# Exploring mutations in a nanobody against a helix-turn-helix regulator

The target is a helix-turn-helix transcriptional regulator from Actinomycetes.

Target sequence: MIDGSCQTFVSDCQVRAAAELINHAWDPVVLSALRLGPTRRKELLMRIAGVSDKVLTQALQRLQARGLVVKVSSTDQASGRAGVVYQLSMLGESFANGPLAQLAQWAADNQDELVGPSATS

Starting nanobody, numbered sequentially along its chain: QVQLVESGGGLVQPGGRLRLSCAASGFTFDISHVQWYRQSPGTERELVAAINLNYDYPDYGDSVKGRFTISRDNAKTTVYLEMNSLKPEDTATYYCSAVDNGRLYWGRGTQVTVSS

Modelled complex:
Amino acid sequence: MIDGSCQTFVSDCQVRAAAELINHAWDPVVLSALRLGPTRRKELLMRIAGVSDKVLTQALQRLQARGLVVKVSSTDQASGRAGVVYQLSMLGESFANGPLAQLAQWAADNQDELVGPSATS
Amino acid sequence: QVQLVESGGGLVQPGGRLRLSCAASGFTFDISHVQWYRQSPGTERELVAAINLNYDYPDYGDSVKGRFTISRDNAKTTVYLEMNSLKPEDTATYYCSAVDNGRLYWGRGTQVTVSS
């Protein structure tokens, strides 16, 4: 339970607390990309169309500060190079594969009504 | 010791099918994520497909979405990549990876060649 300064409506406080996890437009996109498992920063940058290097850095910093994303060390067996990958924390997995995935599915199911023909291009 | 072994690669004509296997052994914890990557000479590795085994949620790279399917054999620690409607640009060495105890491991790869 996240304790905000909500004094009037308890369900309103919980909605705001959840919404704060995805306040920035790119944060849920990064979380969704990490549902695929541990990922190098370079791979995230290439896979998330339209994100800039600076914006991705800021998103990762926010998500780490919120405890949704962690950095782990990795050794690439084929090259032997040590590296850093990002992955979802346990809390991040719960959010990304639960409510966030449901939001994405709802948006996909309602795509034609939410996005006019010109918005998809 | 953790070991991932890919198999099922080969030569196939455009429009053909292949099924790759990734067999896992020596894991000290249950496998939570399995990823398939591919790499052609002179390029960087590309994520092809992934599955989160705890949430039974597969996802795919844009270039293979609709043509490839990742799945698993619950009775064995084996993950599969079914590849349909293969194209010459799918030619690559395919690698699987998995996480055990917070560490990412890679297999040695299996070659897939799509040509007339």

None of these binders has been made or tested; all structures and effects on binding are predictions.

## Leucine 104 to histidine

Leu104, in the binder's CDR3 loop, rests against target Pro38. Does mutating it to histidine strengthen predicted binding?

No, predicted binding gets weaker, and the starting sequence remains the working design. The variant cannot be placed reliably on the target, but a polar ring probably suits the proline's nonpolar surface less well than leucine does.

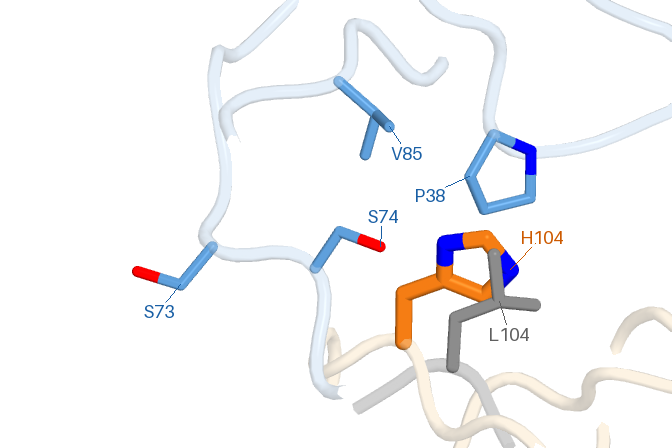
Leucine 104 to histidine, with the old side chain in gray, the new one in orange, and target Pro38, Ser73, Ser74 and Val85 in blue. Only one of the repeated predictions is pictured each time, with dashes for its possible hydrogen bonds; the text follows the consensus of the predictions, so the two can differ.

## Asparagine 52 to methionine

In the binder's CDR2, Asn52 hydrogen-bonds to Glu93 on a target helix. Is the methionine variant predicted to bind more tightly than the working design?

No, less tightly, so Asn52 stays. The new contacts are uncertain, but methionine's side chain cannot donate a hydrogen bond, which may account for the loss.

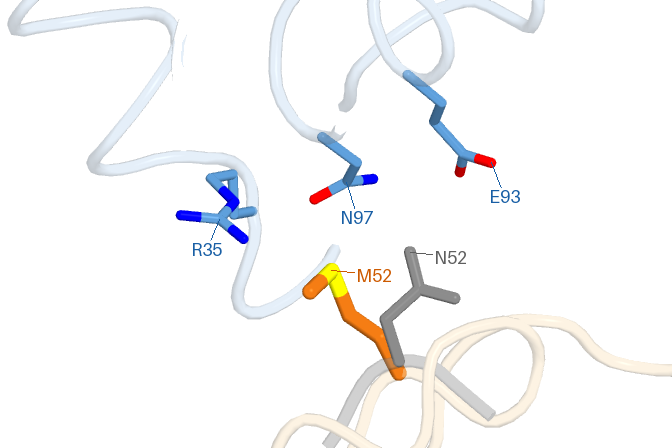
Asparagine 52 to methionine, near target Arg35, Glu93 and Asn97.

## Alanine 50 to phenylalanine, asparagine 52 to serine, tyrosine 55 to aspartate

Along CDR2, Ala50 touches target Leu36, Asn52 bonds to target Glu93, and Tyr55 lies against target Glu93 and Asn97. What is the expected effect of mutating all three?

Binding is expected to diminish, and the variant is dropped. No dependable arrangement emerges. Crowding by phenylalanine, serine's shorter reach or repulsion between aspartate and target Glu93 could each contribute.

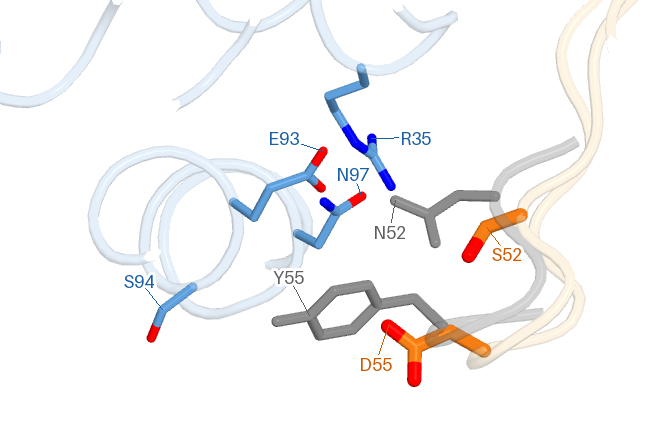
Tyrosine 55 to aspartate and asparagine 52 to serine, overlaid on the earlier pose beside target Arg35, Glu93, Ser94 and Asn97.

## Tyrosine 55 to glycine, tyrosine 57 to glutamine, glycine 102 to tyrosine

Binder Tyr55 meets target Glu93 and Asn97, while binder Tyr57 leans on target Arg35 and hydrogen-bonds to it. Gly102 in CDR3 grazes target Val72. Do these mutations strengthen modelled binding?

No, it weakens, and none is kept. The binder's position is unresolved. Removing both aromatic rings from CDR2 is a plausible cause, though the added bulk in CDR3 could also matter.

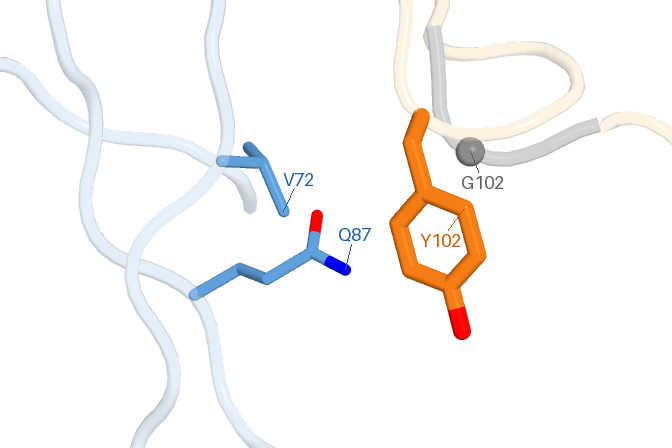
Glycine 102 to tyrosine, overlaid on the earlier pose beside target Val72 and Gln87.

## Tyrosine 55 to serine

Here only binder Tyr55 changes, giving up the ring that covers target Glu93 and Asn97. Is the serine variant predicted to hold the target more tightly?

No, less tightly, so tyrosine stays. There is no trustworthy structure to inspect, but the result suggests that a hydroxyl on a short side chain cannot replace the ring's reach and surface.

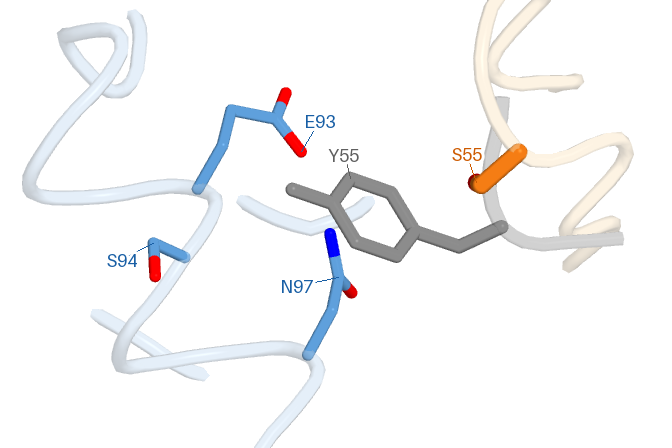
Tyrosine 55 to serine, near target Glu93, Ser94 and Asn97.

## Histidine 33 to arginine

His33, in the binder's CDR1, sits against the target loop at Gly37 and Pro38 and hydrogen-bonds to target Glu93. How is arginine expected to affect binding?

It is expected to diminish binding and is set aside. Although its charge complements the glutamate, the variant finds no convincing placement. Arginine may be too long for this spot.

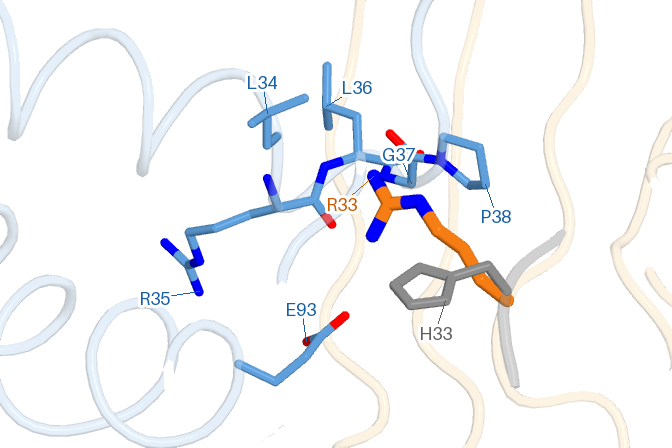
Histidine 33 to arginine, overlaid on the earlier pose beside target Leu34 through Pro38 and Glu93.

## Arginine 103 to isoleucine

Arg103 in CDR3 makes no lasting contact with the target. Does isoleucine strengthen predicted binding?

Yes, it does, and Ile103 enters the working design. It only brushes Val72, Ser73 and Thr75 on a target strand, too lightly to explain the gain. One possibility is that a β-branched residue favors an extended backbone alongside that strand.

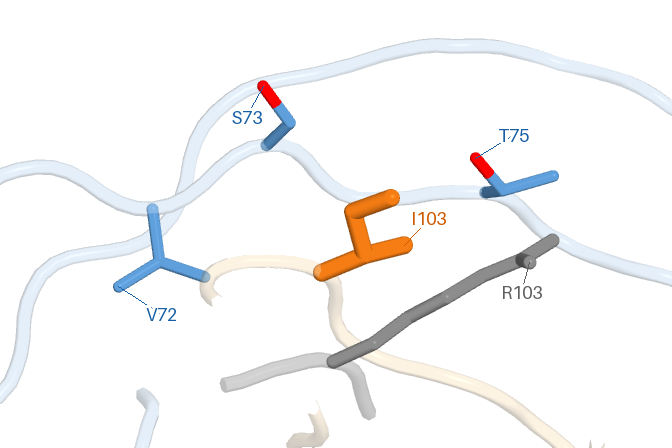
Arginine 103 to isoleucine, near target Val72, Ser73 and Thr75.

## Asparagine 52 to leucine, tyrosine 55 to lysine, tyrosine 105 to leucine

Binder Asn52 bonds to target Glu93, binder Tyr55 rests on target Asn97, and Tyr105 in CDR3 skims target Gln77. Is this variant computed to bind more tightly than the working design?

No, far less tightly, and it is discarded. Its contacts cannot be assigned with confidence. Losing both the hydrogen bond and the ring in CDR2 would fit the earlier results, but the share of each mutation is unknown.

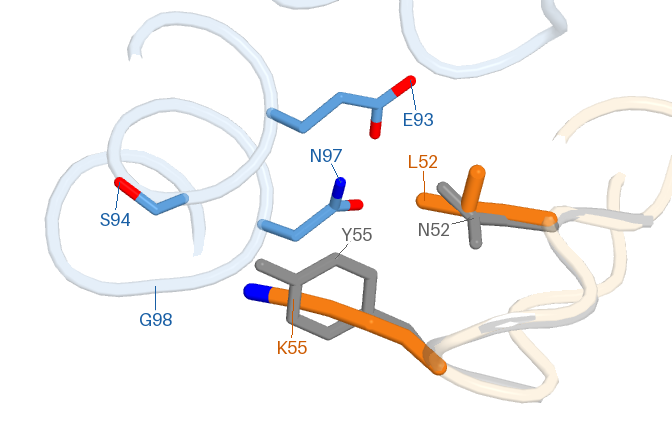
Tyrosine 55 to lysine and asparagine 52 to leucine, overlaid on the earlier pose beside target Glu93, Ser94, Asn97 and Gly98.

## Histidine 33 to asparagine

Binder His33 touches target Gly37 and Pro38 while bonding to target Glu93. What effect on binding is expected from asparagine?

Essentially none, so the working design keeps histidine. Asn33 loses the proline contact but retains the glycine contact and the hydrogen bond, suggesting that a compact donor is enough here.

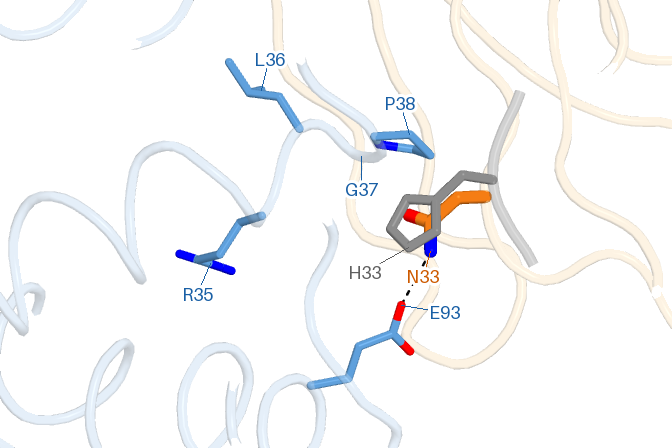
Histidine 33 to asparagine, near target Gly37, Pro38 and Glu93.

## Proline 58 to threonine

Pro58 in CDR2 has no persistent contact with the target. Does threonine strengthen modelled binding?

Yes, modelled binding is stronger, and Thr58 is carried forward. It makes no steady contact either, but binder Tyr57 now reaches target Leu36, and framework Trp106 hydrogen-bonds to target Ser74. The effect seems indirect: removing proline's backbone constraint may let the binder settle differently.

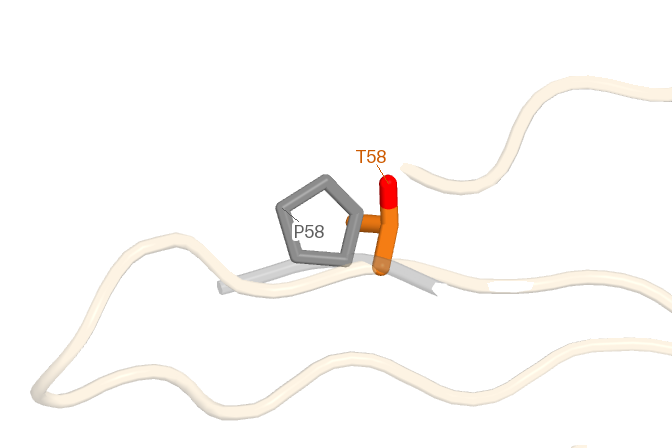
Proline 58 to threonine, with no target residue close enough to show.

## Tyrosine 57 to phenylalanine, glycine 102 to threonine, leucine 104 to phenylalanine

Binder Tyr57 lies against target Arg35 and Leu36. In CDR3, Gly102 bonds backbone to backbone with target Ser73. Binder Leu104 does likewise with target Ser73 and Thr75, and nestles against target Pro38, Ser74 and Val85. Is the variant predicted to bind more tightly?

No, less tightly, so the working design stands. Phe57 keeps the same neighbors, but Thr102 only grazes target Ser73 and Gln87, and Phe104 retains just target Pro38 and Ser74. Those backbone bonds disappear, as do binder Gln35's packing against target Pro38 and binder Trp106's bond to target Ser74. Extra bulk in CDR3 probably disturbs the strand pairing, though no mutation is tested alone.

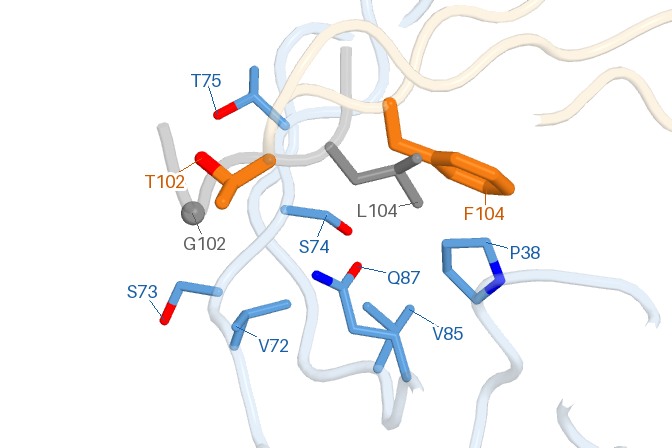
Leucine 104 to phenylalanine and glycine 102 to threonine, near target Pro38, Val72 through Thr75, Val85 and Gln87.

## Glycine 102 to arginine

Binder Gly102 pairs with target Ser73 through the backbone. What is arginine expected to do to binding?

It is expected to make little difference and is not adopted here. Arg102 preserves the pairing and adds a hydrogen bond to the backbone of target Lys71, while binder Trp106 loses its contacts with target Ser74 and Asp76. The gain and losses may cancel.

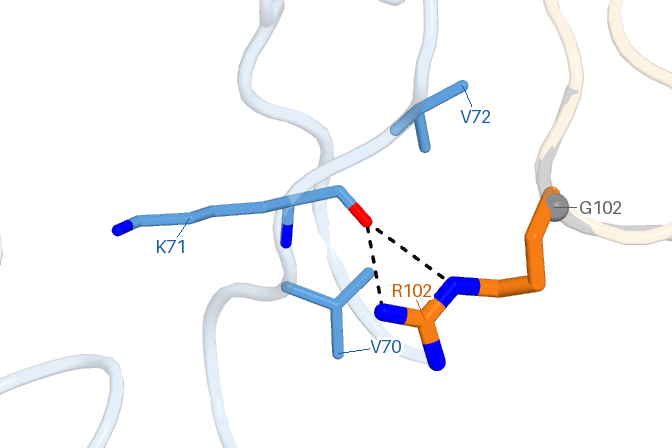
Glycine 102 to arginine, near target Val70, Lys71 and Val72.

## Glutamine 35 to leucine

Gln35 in CDR1 hydrogen-bonds to the backbone of target Leu36 and Pro38, and presses against target Gly37 and Pro38. Does leucine strengthen predicted binding?

No, predicted binding gets far weaker, and Gln35 stays. No reliable complex emerges. Leucine lacks the amide, so it probably leaves polar backbone groups of the target loop without partners.

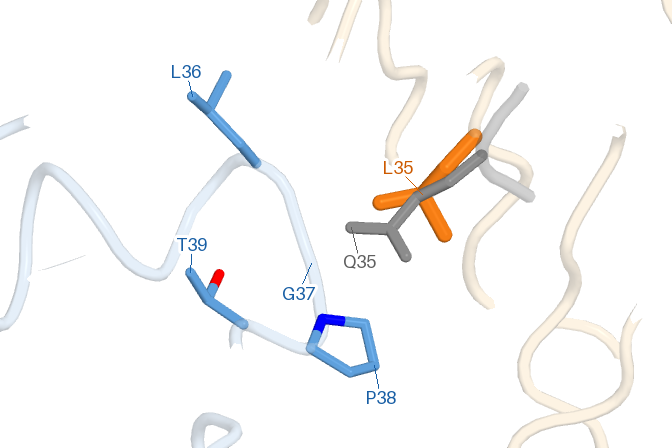
Glutamine 35 to leucine, near target Leu36, Gly37, Pro38 and Thr39.

## Isoleucine 103 to threonine

Binder Ile103 lightly touches target Val72, Ser73 and Thr75. Is the threonine variant modelled to bind more tightly than the working design?

No, about as tightly, and isoleucine remains. Threonine makes the same glancing contacts. Both residues are β-branched, so shape may matter more here than hydrophobicity.

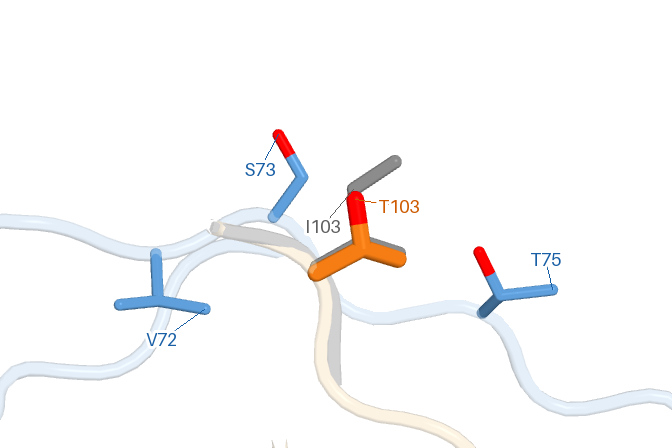
Isoleucine 103 to threonine, near target Val72, Ser73 and Thr75.

## Phenylalanine 29 to glutamate, histidine 33 to asparagine, glycine 102 to arginine

Phe29 in CDR1 has no stable target contact. Binder His33 meets target Gly37, Pro38 and Glu93, and binder Gly102 pairs with target Ser73. What is the expected effect of the three mutations together?

They are expected to enhance binding, and all join the working design. Glu29 has no steady partner on the target, Asn33 keeps target Gly37 and Glu93, and Arg102 holds the backbone pairing while touching target Val70. Binder Ser32 gains a hydrogen bond to target Glu93. Meanwhile, binder Tyr57 loses target Leu36, and binder Trp106 loses target Ser74 and Asp76.

Fuller hydrogen bonding around target Glu93 may help. Asn33 and Arg102 were each neutral in earlier designs, so the gain could come from Glu29 or from the combination.

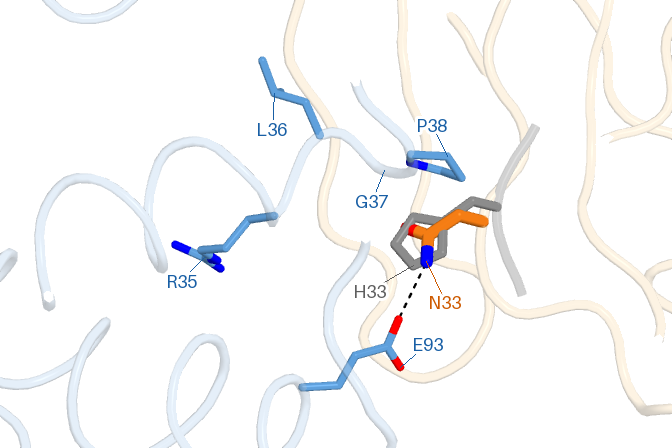
Histidine 33 to asparagine within the triple variant, near target Gly37, Pro38 and Glu93.

## Alanine 50 to glycine, tyrosine 57 to arginine, leucine 104 to isoleucine

Binder Ala50 and Tyr57 touch target Leu36 and Arg35, respectively. Binder Leu104 fits against target Pro38, Ser74 and Val85 and pairs with target Ser73. Do these mutations strengthen computed binding?

No, it becomes much weaker, and they are dropped. The bound geometry is uncertain. A lost methyl group, a positive charge beside target Arg35 and altered branching at binder position 104 are all possible causes.

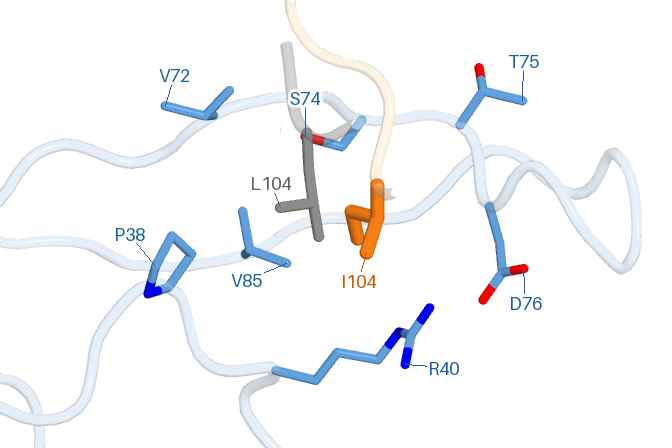
Leucine 104 to isoleucine, with nearby target residues including Pro38, Ser74 and Val85.

## Asparagine 33 to tyrosine, tyrosine 57 to threonine, isoleucine 103 to threonine

Binder Asn33 contacts target Gly37 and Glu93, binder Tyr57 leans on target Arg35, and binder Ile103 skims target Val72 and Ser73. Is this variant predicted to bind more tightly?

No, less tightly, leaving the working design unchanged. Tyr33 bonds to target Glu93 and spreads over target Leu36, Gly37, Pro38 and Gln87, while Thr103 meets target Thr75. However, Thr57 merely brushes target Asn97, binder Ser32 loses its bond to target Glu93, and binder Val99 loses target Gln87. Threonine 103 was neutral alone, so the missing ring at 57 or the bulk at 33 is the likelier cause.

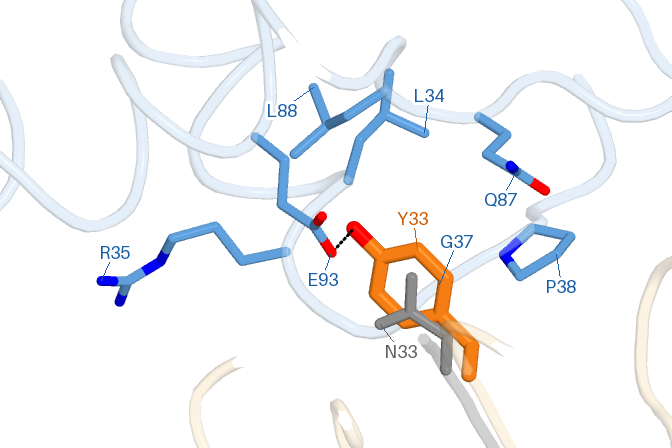
Asparagine 33 to tyrosine, with nearby target residues including Gly37, Pro38, Gln87 and Glu93.

## Aspartate 59 to tryptophan

Asp59 in CDR2 rests against target Leu36. What is the expected effect of tryptophan on binding?

No appreciable effect is expected, and aspartate stays. Trp59 touches the same leucine and finds no new partner, so its larger surface apparently adds little.

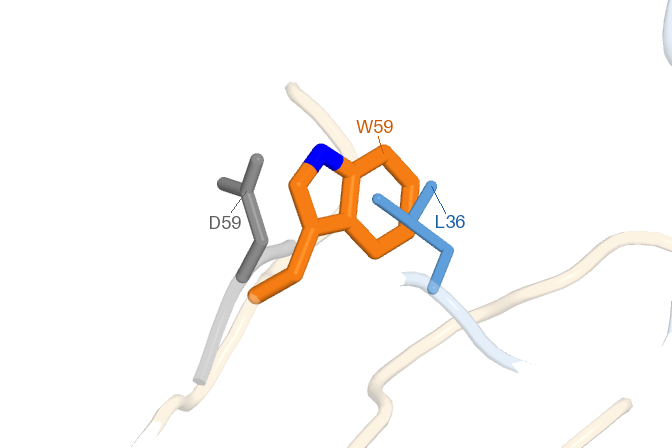
Aspartate 59 to tryptophan, beside target Leu36.

## The final design and what the predictions favor

The best design carries phenylalanine 29 to glutamate, histidine 33 to asparagine, proline 58 to threonine, glycine 102 to arginine and arginine 103 to isoleucine. It is predicted to bind far better than the starting nanobody, with a confidently modelled interface.

Final sequence: QVQLVESGGGLVQPGGRLRLSCAASGFTEDISNVQWYRQSPGTERELVAAINLNYDYTDYGDSVKGRFTISRDNAKTTVYLEMNSLKPEDTATYYCSAVDNRILYWGRGTQVTVSS

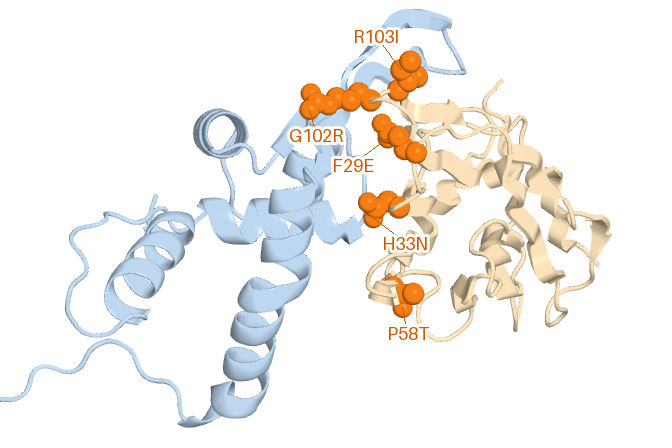
The final complex, with the target in pale blue, the binder in pale orange and the mutated side chains as orange spheres.

Around target Leu36, Gly37 and Pro38, the predictions favor a polar anchor among nonpolar contacts. Binder Gln35 bonds to the backbone, binder Leu47 and Ala50 meet the leucine, and binder Val99 and Leu104 meet the proline.

At target Glu93, they favor compact hydrogen-bond donors: binder Ser32, Asn33 and Asn52. Nearby, aromatic rings at binder positions 55 and 57 cover target Asn97 and Arg35. The framework adds a hydrogen bond from Tyr37 to target Glu43 and a salt bridge from Glu44 to target Lys42.

Along the target strand, they favor backbone pairing of binder positions 102 and 104 with target Ser73, with isoleucine or threonine between them. Threonine is preferred to proline at binder position 58, so residues without direct contacts deserve attention too.

In the binder, the predictions argue against hydrophobic replacements for Gln35 or Asn52, arginine at 33, and trimming away the ring of Tyr55. They also favor keeping Leu104, although only histidine was tried there alone.